User: The target is a bacterial DUF2853 domain-containing protein: MSNYAESIERFVDNVNTAAIEGLVKHLGIALRNPDSATVAASDESELATIRDGFCAKHLEMGAEEADAAIAKVAETMKHDTAKCRVTFYYLLAEAAGKLEKFA

The starting nanobody, numbered sequentially, is: QVQLQESGGGLVQAGGSLRLSCAASERTVHFASSGWFRQAPGREREFLAQILWIGGSTYYAESVKDRTTISRDNAKNTVYLEMNNLNADDTGIYFCAAKLDLFPFDPNNIDYWGQGTQVTVSS

Computed backbone of the complex, before any changes:
């Protein structure tokens, strides 16, 4: 829990810890395995899953909007060779103005 | 439009095993997770197993975890359920389920359901 806040603070001044807790709860068992706990931004099928699942269903983004948001978050996190999924999703939700849905 | 089709159901002897498969009709939809539920007559739909498409992690209901295996074949876009040491309580309709996201795998949050396949365990 505290590790996620420290990771996100690298990109955001005022971290919403309740939203972090909500995202962690909802991601659940996906966080138990490194492959599903991180985002491979070079993997088109993984990004499509984020677009069609999280972005469409929970952030209410259209496909073009979601692709753009995903690309922007991937660029923001370009120096993270292992991109934390909680951080990635947090930045997407913040960009969509939907962080409070997870708090 | 995505359709999930279960196969492998039918009559099984007590003490025997079942192997179910679930194929998706379209490969253009990117599932995040897939899994299995079952429903005995007069009961609520019961979670059995889940597999994540990314990484392949599996999760099982406590009541069946010692005799149940979920697996997948990415090339065939197919998910399998194997269950051993069957008894009469395993009789019911078995449903394939899939989600587009990684959020909790419960009946109210499933994006796609199969039509179900009957499994009947005889004594």

Expert: All structures and binding effects here are computed, not measured.

User: Binder His30 (CDR1) touches target Ser45, Ala48 and Thr49, while Phe103 (CDR3) nestles among target His26, Leu27, Phe54, His58 and Phe102. Would a His30Thr, Phe103Leu mutant bind more weakly or strongly?

Expert: Much more weakly, the predictions say. Thr30 keeps only target Thr49 and Leu103 only His26, so either smaller side chain could be responsible.

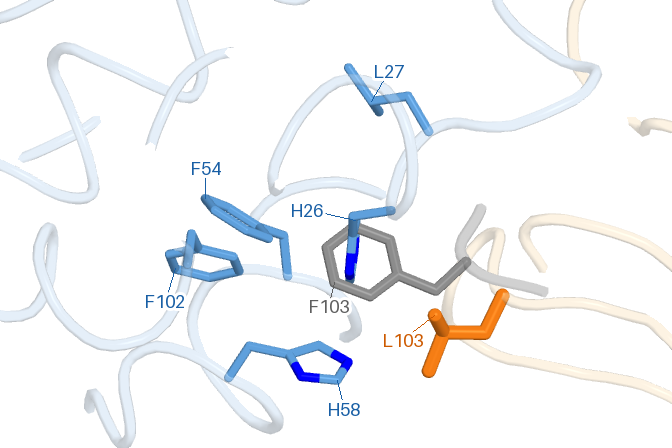
Phe103Leu beside target His26, Phe54 and His58, with the old side chain gray, the new orange and the target blue. These views use one predicted model apiece and draw its polar contacts as dashes; a bond that most other predictions lack is treated as absent in the text.

User: After Phe103Leu alone, at that same cluster, is binding more or less avid?

Expert: Less avid, as modelled. Leucine again reaches only target His26, and neighboring binder residues 101, 102 and 104 lose contacts. This ring-rich pocket probably needs a large aromatic partner.

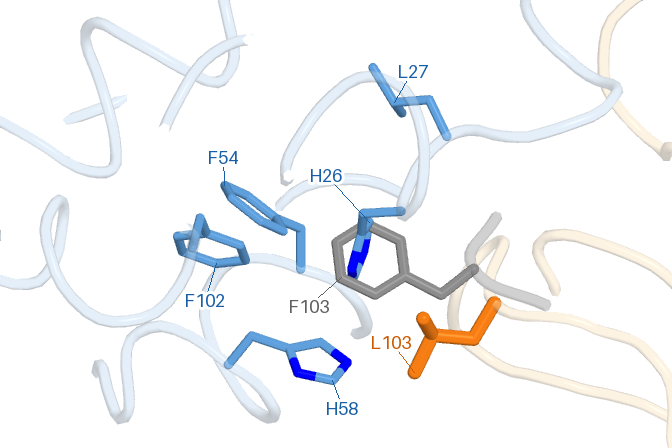
Phe103Leu with target His26, Leu27, Phe54, His58 and Phe102.

User: Binder Leu52 (CDR2) rests against target Ile29 and Ala30, and Pro104 against target His26. What happens with Leu52Lys plus Pro104Ser?

Expert: Predicted binding drops sharply. Both new residues hydrogen-bond to target backbone, Lys52 at Asp35 and Ser104 at His26. However, lysine abandons the hydrophobic patch and approaches target Arg85, which may repel it.

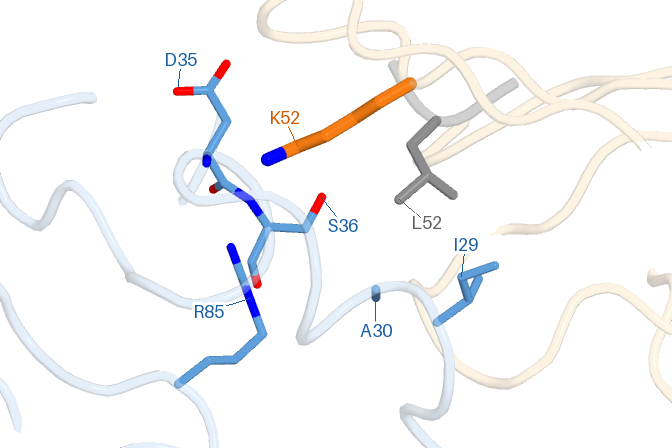
Leu52Lys with target Ile29, Ala30, Asp35 and Arg85.

User: Binder Gly55 grazes target Asn33 and Asp35, and Leu102 contacts target Leu27, Ala30 and Arg85. Predict how Gly55Ala with Leu102Trp affects complex formation.

Expert: It is predicted to be strongly disfavored. Tryptophan adds target Thr49, but binder Leu52, Ile54 and Asp101 each lose a contact. Extra bulk at either position may push the loops out of place.

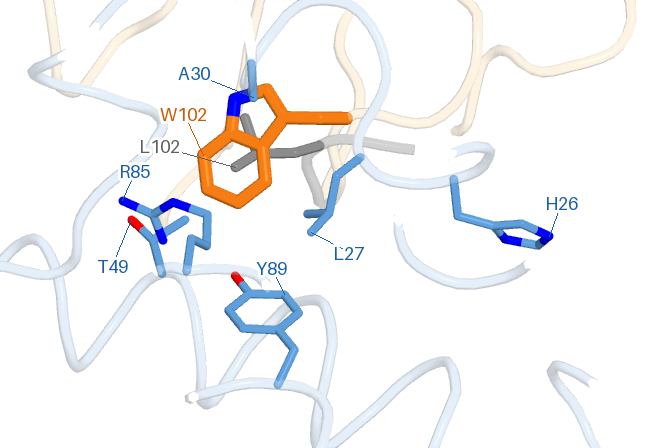
Leu102Trp with target Leu27, Ala30, Thr49 and Arg85.

User: Binder Leu100 skims target Thr49, Asp52, Gly53 and Lys57, and Phe103 fills the aromatic pocket. Would Leu100Asn with Phe103Lys weaken or strengthen binding?

Expert: Weaken it greatly, by prediction, and no reliable bound arrangement emerges. A charge in that pocket is a plausible cause, though Asn100 may contribute.

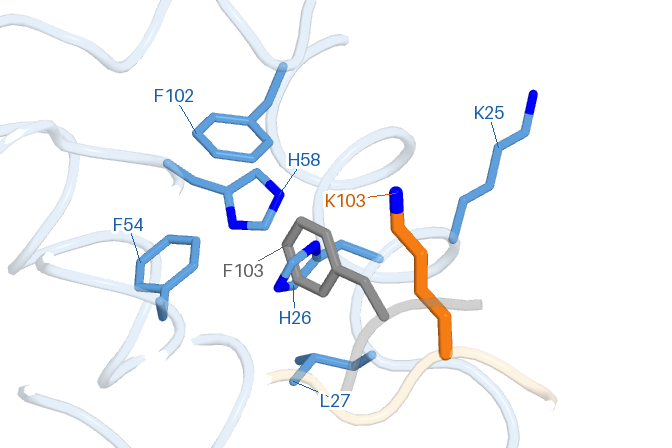
Phe103Lys with target His26, Leu27, Phe54 and His58.

User: Is binding more or less avid after Gly55Leu, at the glycine near target Asn33 and Asp35?

Expert: Far less avid, the model suggests. Leucine meets target Asp35 and Ser36, while binder Ile54 loses Ser36. This polar spot may suit a greasy side chain poorly, or the loop may need glycine's flexibility.

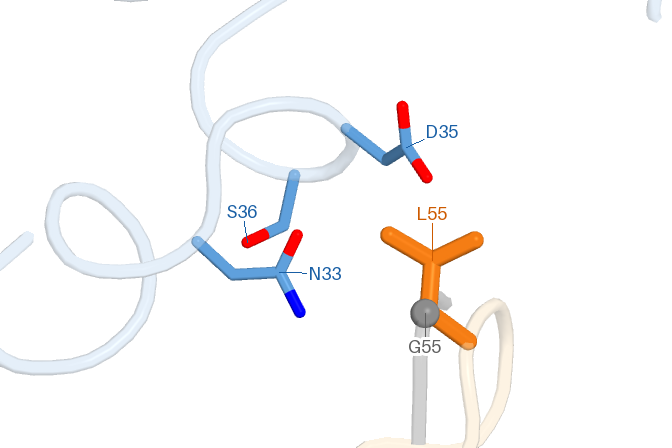
Gly55Leu with target Asn33, Asp35 and Ser36.

User: Binder Leu102 lies against target Leu27, Ala30 and Arg85, and Pro104 against His26. What do Leu102Gly and Pro104Gln do together?

Expert: Computed binding falls steeply, and the binder's placement becomes uncertain. Losing leucine's hydrophobic surface while loosening the loop at two positions could explain it.

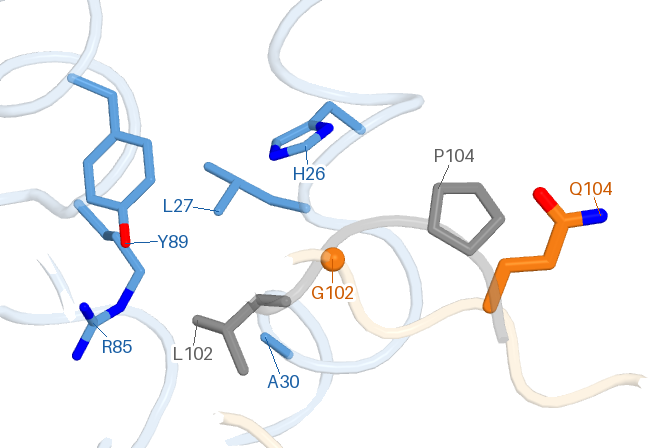
Leu102Gly and Pro104Gln with target His26, Leu27, Ala30 and Arg85.

User: Binder Ile54 touches target Ser36 and Glu46. Predict the effect of Ile54Trp on complex formation.

Expert: It is predicted to be heavily disfavored. Tryptophan keeps target Glu46 but trades Ser36 for Thr49, perhaps because its ring is too large for isoleucine's niche.

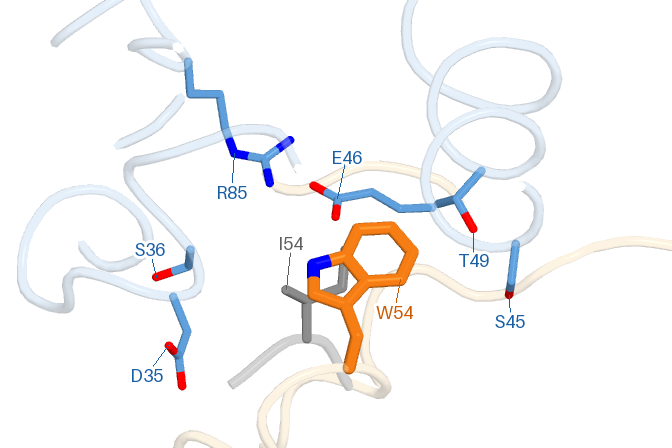
Ile54Trp with target Ser36, Glu46 and Thr49.

User: Binder Pro104 leans on target His26. Would Pro104Ser alone bind more weakly or strongly than the parent sequence?

Expert: More strongly, according to the predictions, so this mutant becomes the parent sequence. Ser104 forms a backbone-to-backbone hydrogen bond with target His26, plausibly using the amide hydrogen that proline lacks. This points to Leu52Lys as the liability in their earlier pairing.

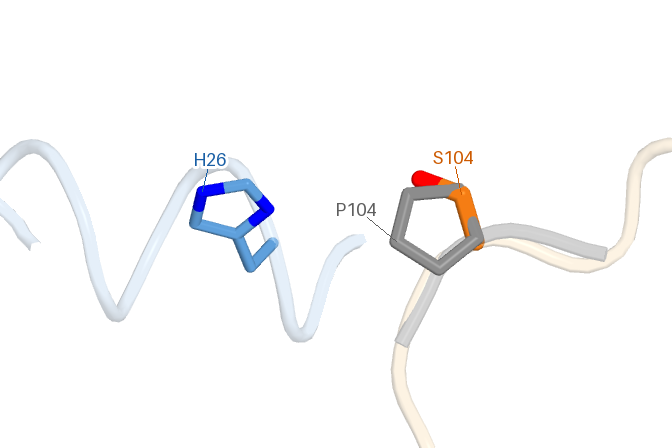
Pro104Ser beside target His26.

User: Binder Leu52 now touches target Ala30, and Leu102 touches Ala30 and Arg85. After Leu52Val with Leu102Tyr, is binding more or less avid?

Expert: Less avid, as computed. Val52 shifts to target Ile29 and Tyr102 adds Leu27, but binder Tyr59 loses its hydrogen bond to Ile29's backbone. The contacts don't single out a cause.

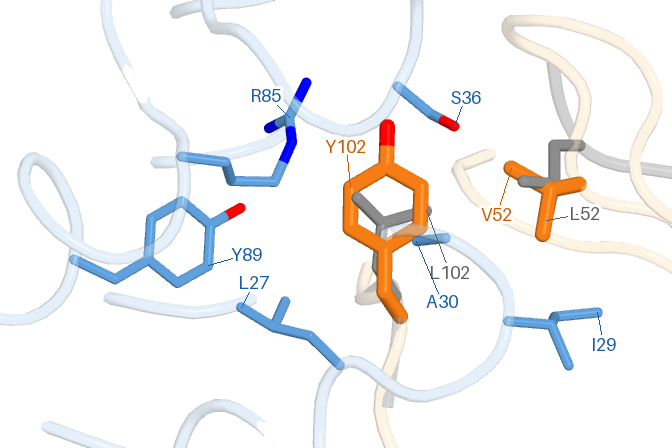
Leu52Val and Leu102Tyr with target Leu27, Ile29, Ala30 and Arg85.

User: Binder Tyr59 touches and hydrogen-bonds to target Ile29, and Ser104 has its backbone bond to His26. What happens with Tyr59His plus Ser104Glu?

Expert: Predicted binding increases, and both replacements join the parent sequence. His59 stays against target Ile29 without the hydrogen bond, while Glu104 both touches and hydrogen-bonds to His26. A carboxylate suits histidine, though either replacement could supply the gain.

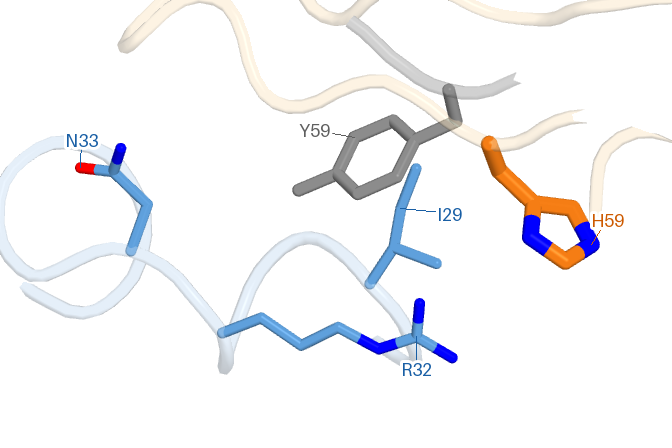
Tyr59His with target Ile29, Arg32 and Asn33.

User: Binder Phe103 occupies the aromatic pocket, and Asp111 forms a salt bridge with target Lys57. Predict how Phe103Asn with Asp111Tyr affects the complex.

Expert: Its formation is predicted to be strongly disfavored. Asn103 reaches only target His26. Tyr111 touches Lys57 without pairing charges, and binder Asp101 loses its own bridge to that lysine. Both losses probably matter.

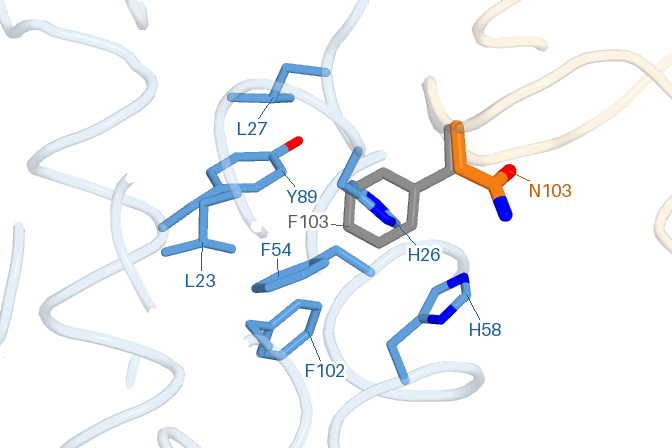
Phe103Asn with target His26, Leu27, Phe54 and His58.

User: Binder Leu52 sits on target Ala30, and Asp111 pairs with target Lys57. Would Leu52Phe with Asp111Ala be weaker or stronger?

Expert: Much weaker, in the model. Phe52 covers target Ile29 and Ala30, but binder Leu102 loses Ala30, and Ala111 makes no lasting contact. Crowding, the missing salt bridge, or both may be responsible.

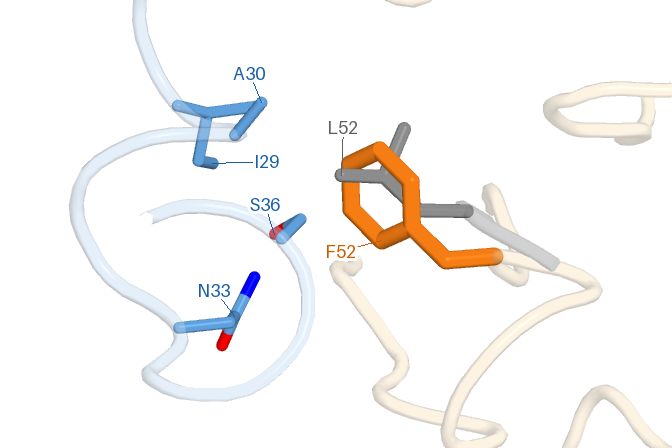
Leu52Phe with target Ile29 and Ala30.

User: Binder Asn109 only brushes target Lys57. Is binding more or less avid after Asn109Trp?

Expert: Apparently neither; predicted binding is about the same, and the parent sequence stays. Tryptophan also scarcely reaches the lysine, suggesting a peripheral position with room to spare.

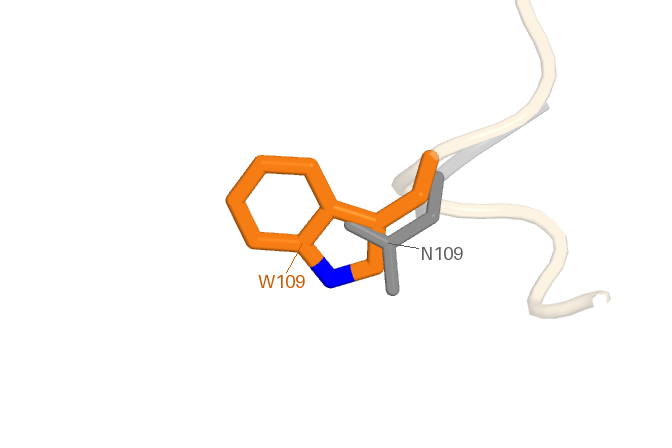
Asn109Trp, with no target residue close enough to draw.

User: Binder Glu104 touches and hydrogen-bonds to target His26. What does Glu104Gln do?

Expert: Computed binding decreases. Glutamine is similar in size but loses the hydrogen bond and only grazes the histidine, so the carboxylate probably secures this contact.

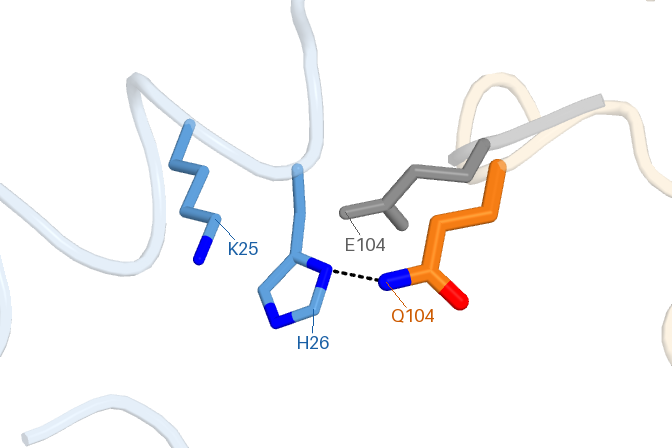
Glu104Gln with target Lys25 and His26.

User: Binder Ser57 now sits loosely by target Asn33 and Ser36, and Asn109 by target Lys57. Predict complex formation with Ser57Thr plus Asn109Thr.

Expert: It is predicted to be favored, and both replacements enter the parent sequence. Thr57 settles against target Ile29, while Thr109 remains peripheral. Threonine's extra methyl at 57 may help, though the two effects aren't separated.

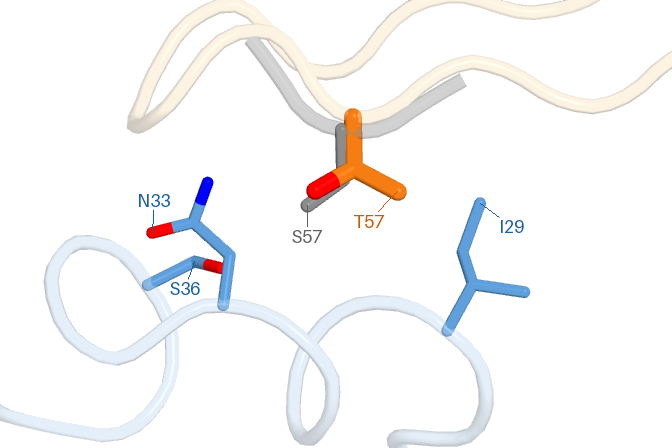
Ser57Thr with target Ile29, Asn33 and Ser36.

User: Binder Leu52 contacts target Ile29 and Ala30. Asp101 touches target Gly53, bridges to Lys57 and hydrogen-bonds to His58. Would Leu52Ile with Asp101Asn bind more weakly or strongly?

Expert: More weakly, by prediction. Ile52 keeps both contacts, whereas Asn101 retains only target Gly53, making the lost charge the likelier cause.

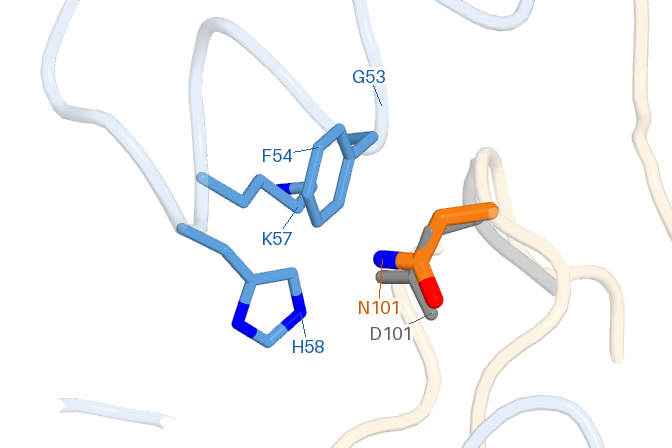
Asp101Asn with target Gly53, Lys57 and His58.

User: Which design is best overall?

Expert: The one carrying Ser57Thr, Tyr59His, Pro104Glu and Asn109Thr, predicted to bind far better than the starting nanobody, with a confidently modelled interface: QVQLQESGGGLVQAGGSLRLSCAASERTVHFASSGWFRQAPGREREFLAQILWIGGTTHYAESVKDRTTISRDNAKNTVYLEMNNLNADDTGIYFCAAKLDLFEFDPNTIDYWGQGTQVTVSS

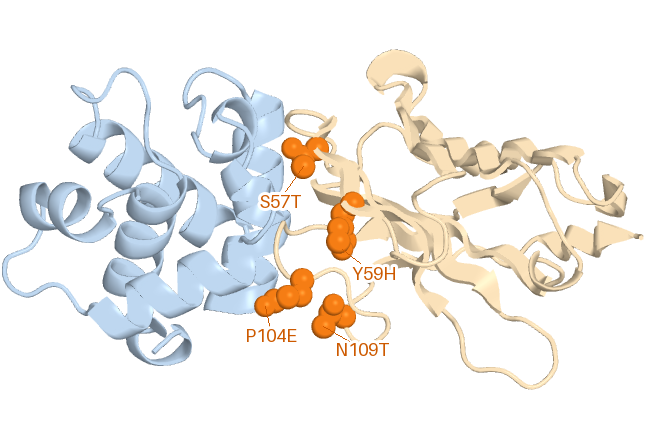
The final complex, with the target pale blue, the binder pale orange and changed side chains as orange spheres.

User: What does this target want from a binder?

Expert: The predictions favor an interface centered on CDR3. Binder Phe103 fills the pocket of target His26, Leu27, Phe54, His58, Tyr89 and Phe102, with Leu102 alongside. Acidic side chains surround them: binder Asp101 and Asp111 pair with target Lys57, and Glu104 hydrogen-bonds to target His26.

In CDR2, they favor modest side chains, with Leu52 and Thr57 against target Ile29, Ile54 near target Ser36 and Glu46, and glycine at 55. Binder position 109 appears tolerant.

They disfavor losing the ring at 103, adding bulk at 54 or 55, and neutralizing Glu104. Removing the acids at 101 or 111, placing lysine at 52 and resizing 102 also look unfavorable, although those replacements appear only in combinations.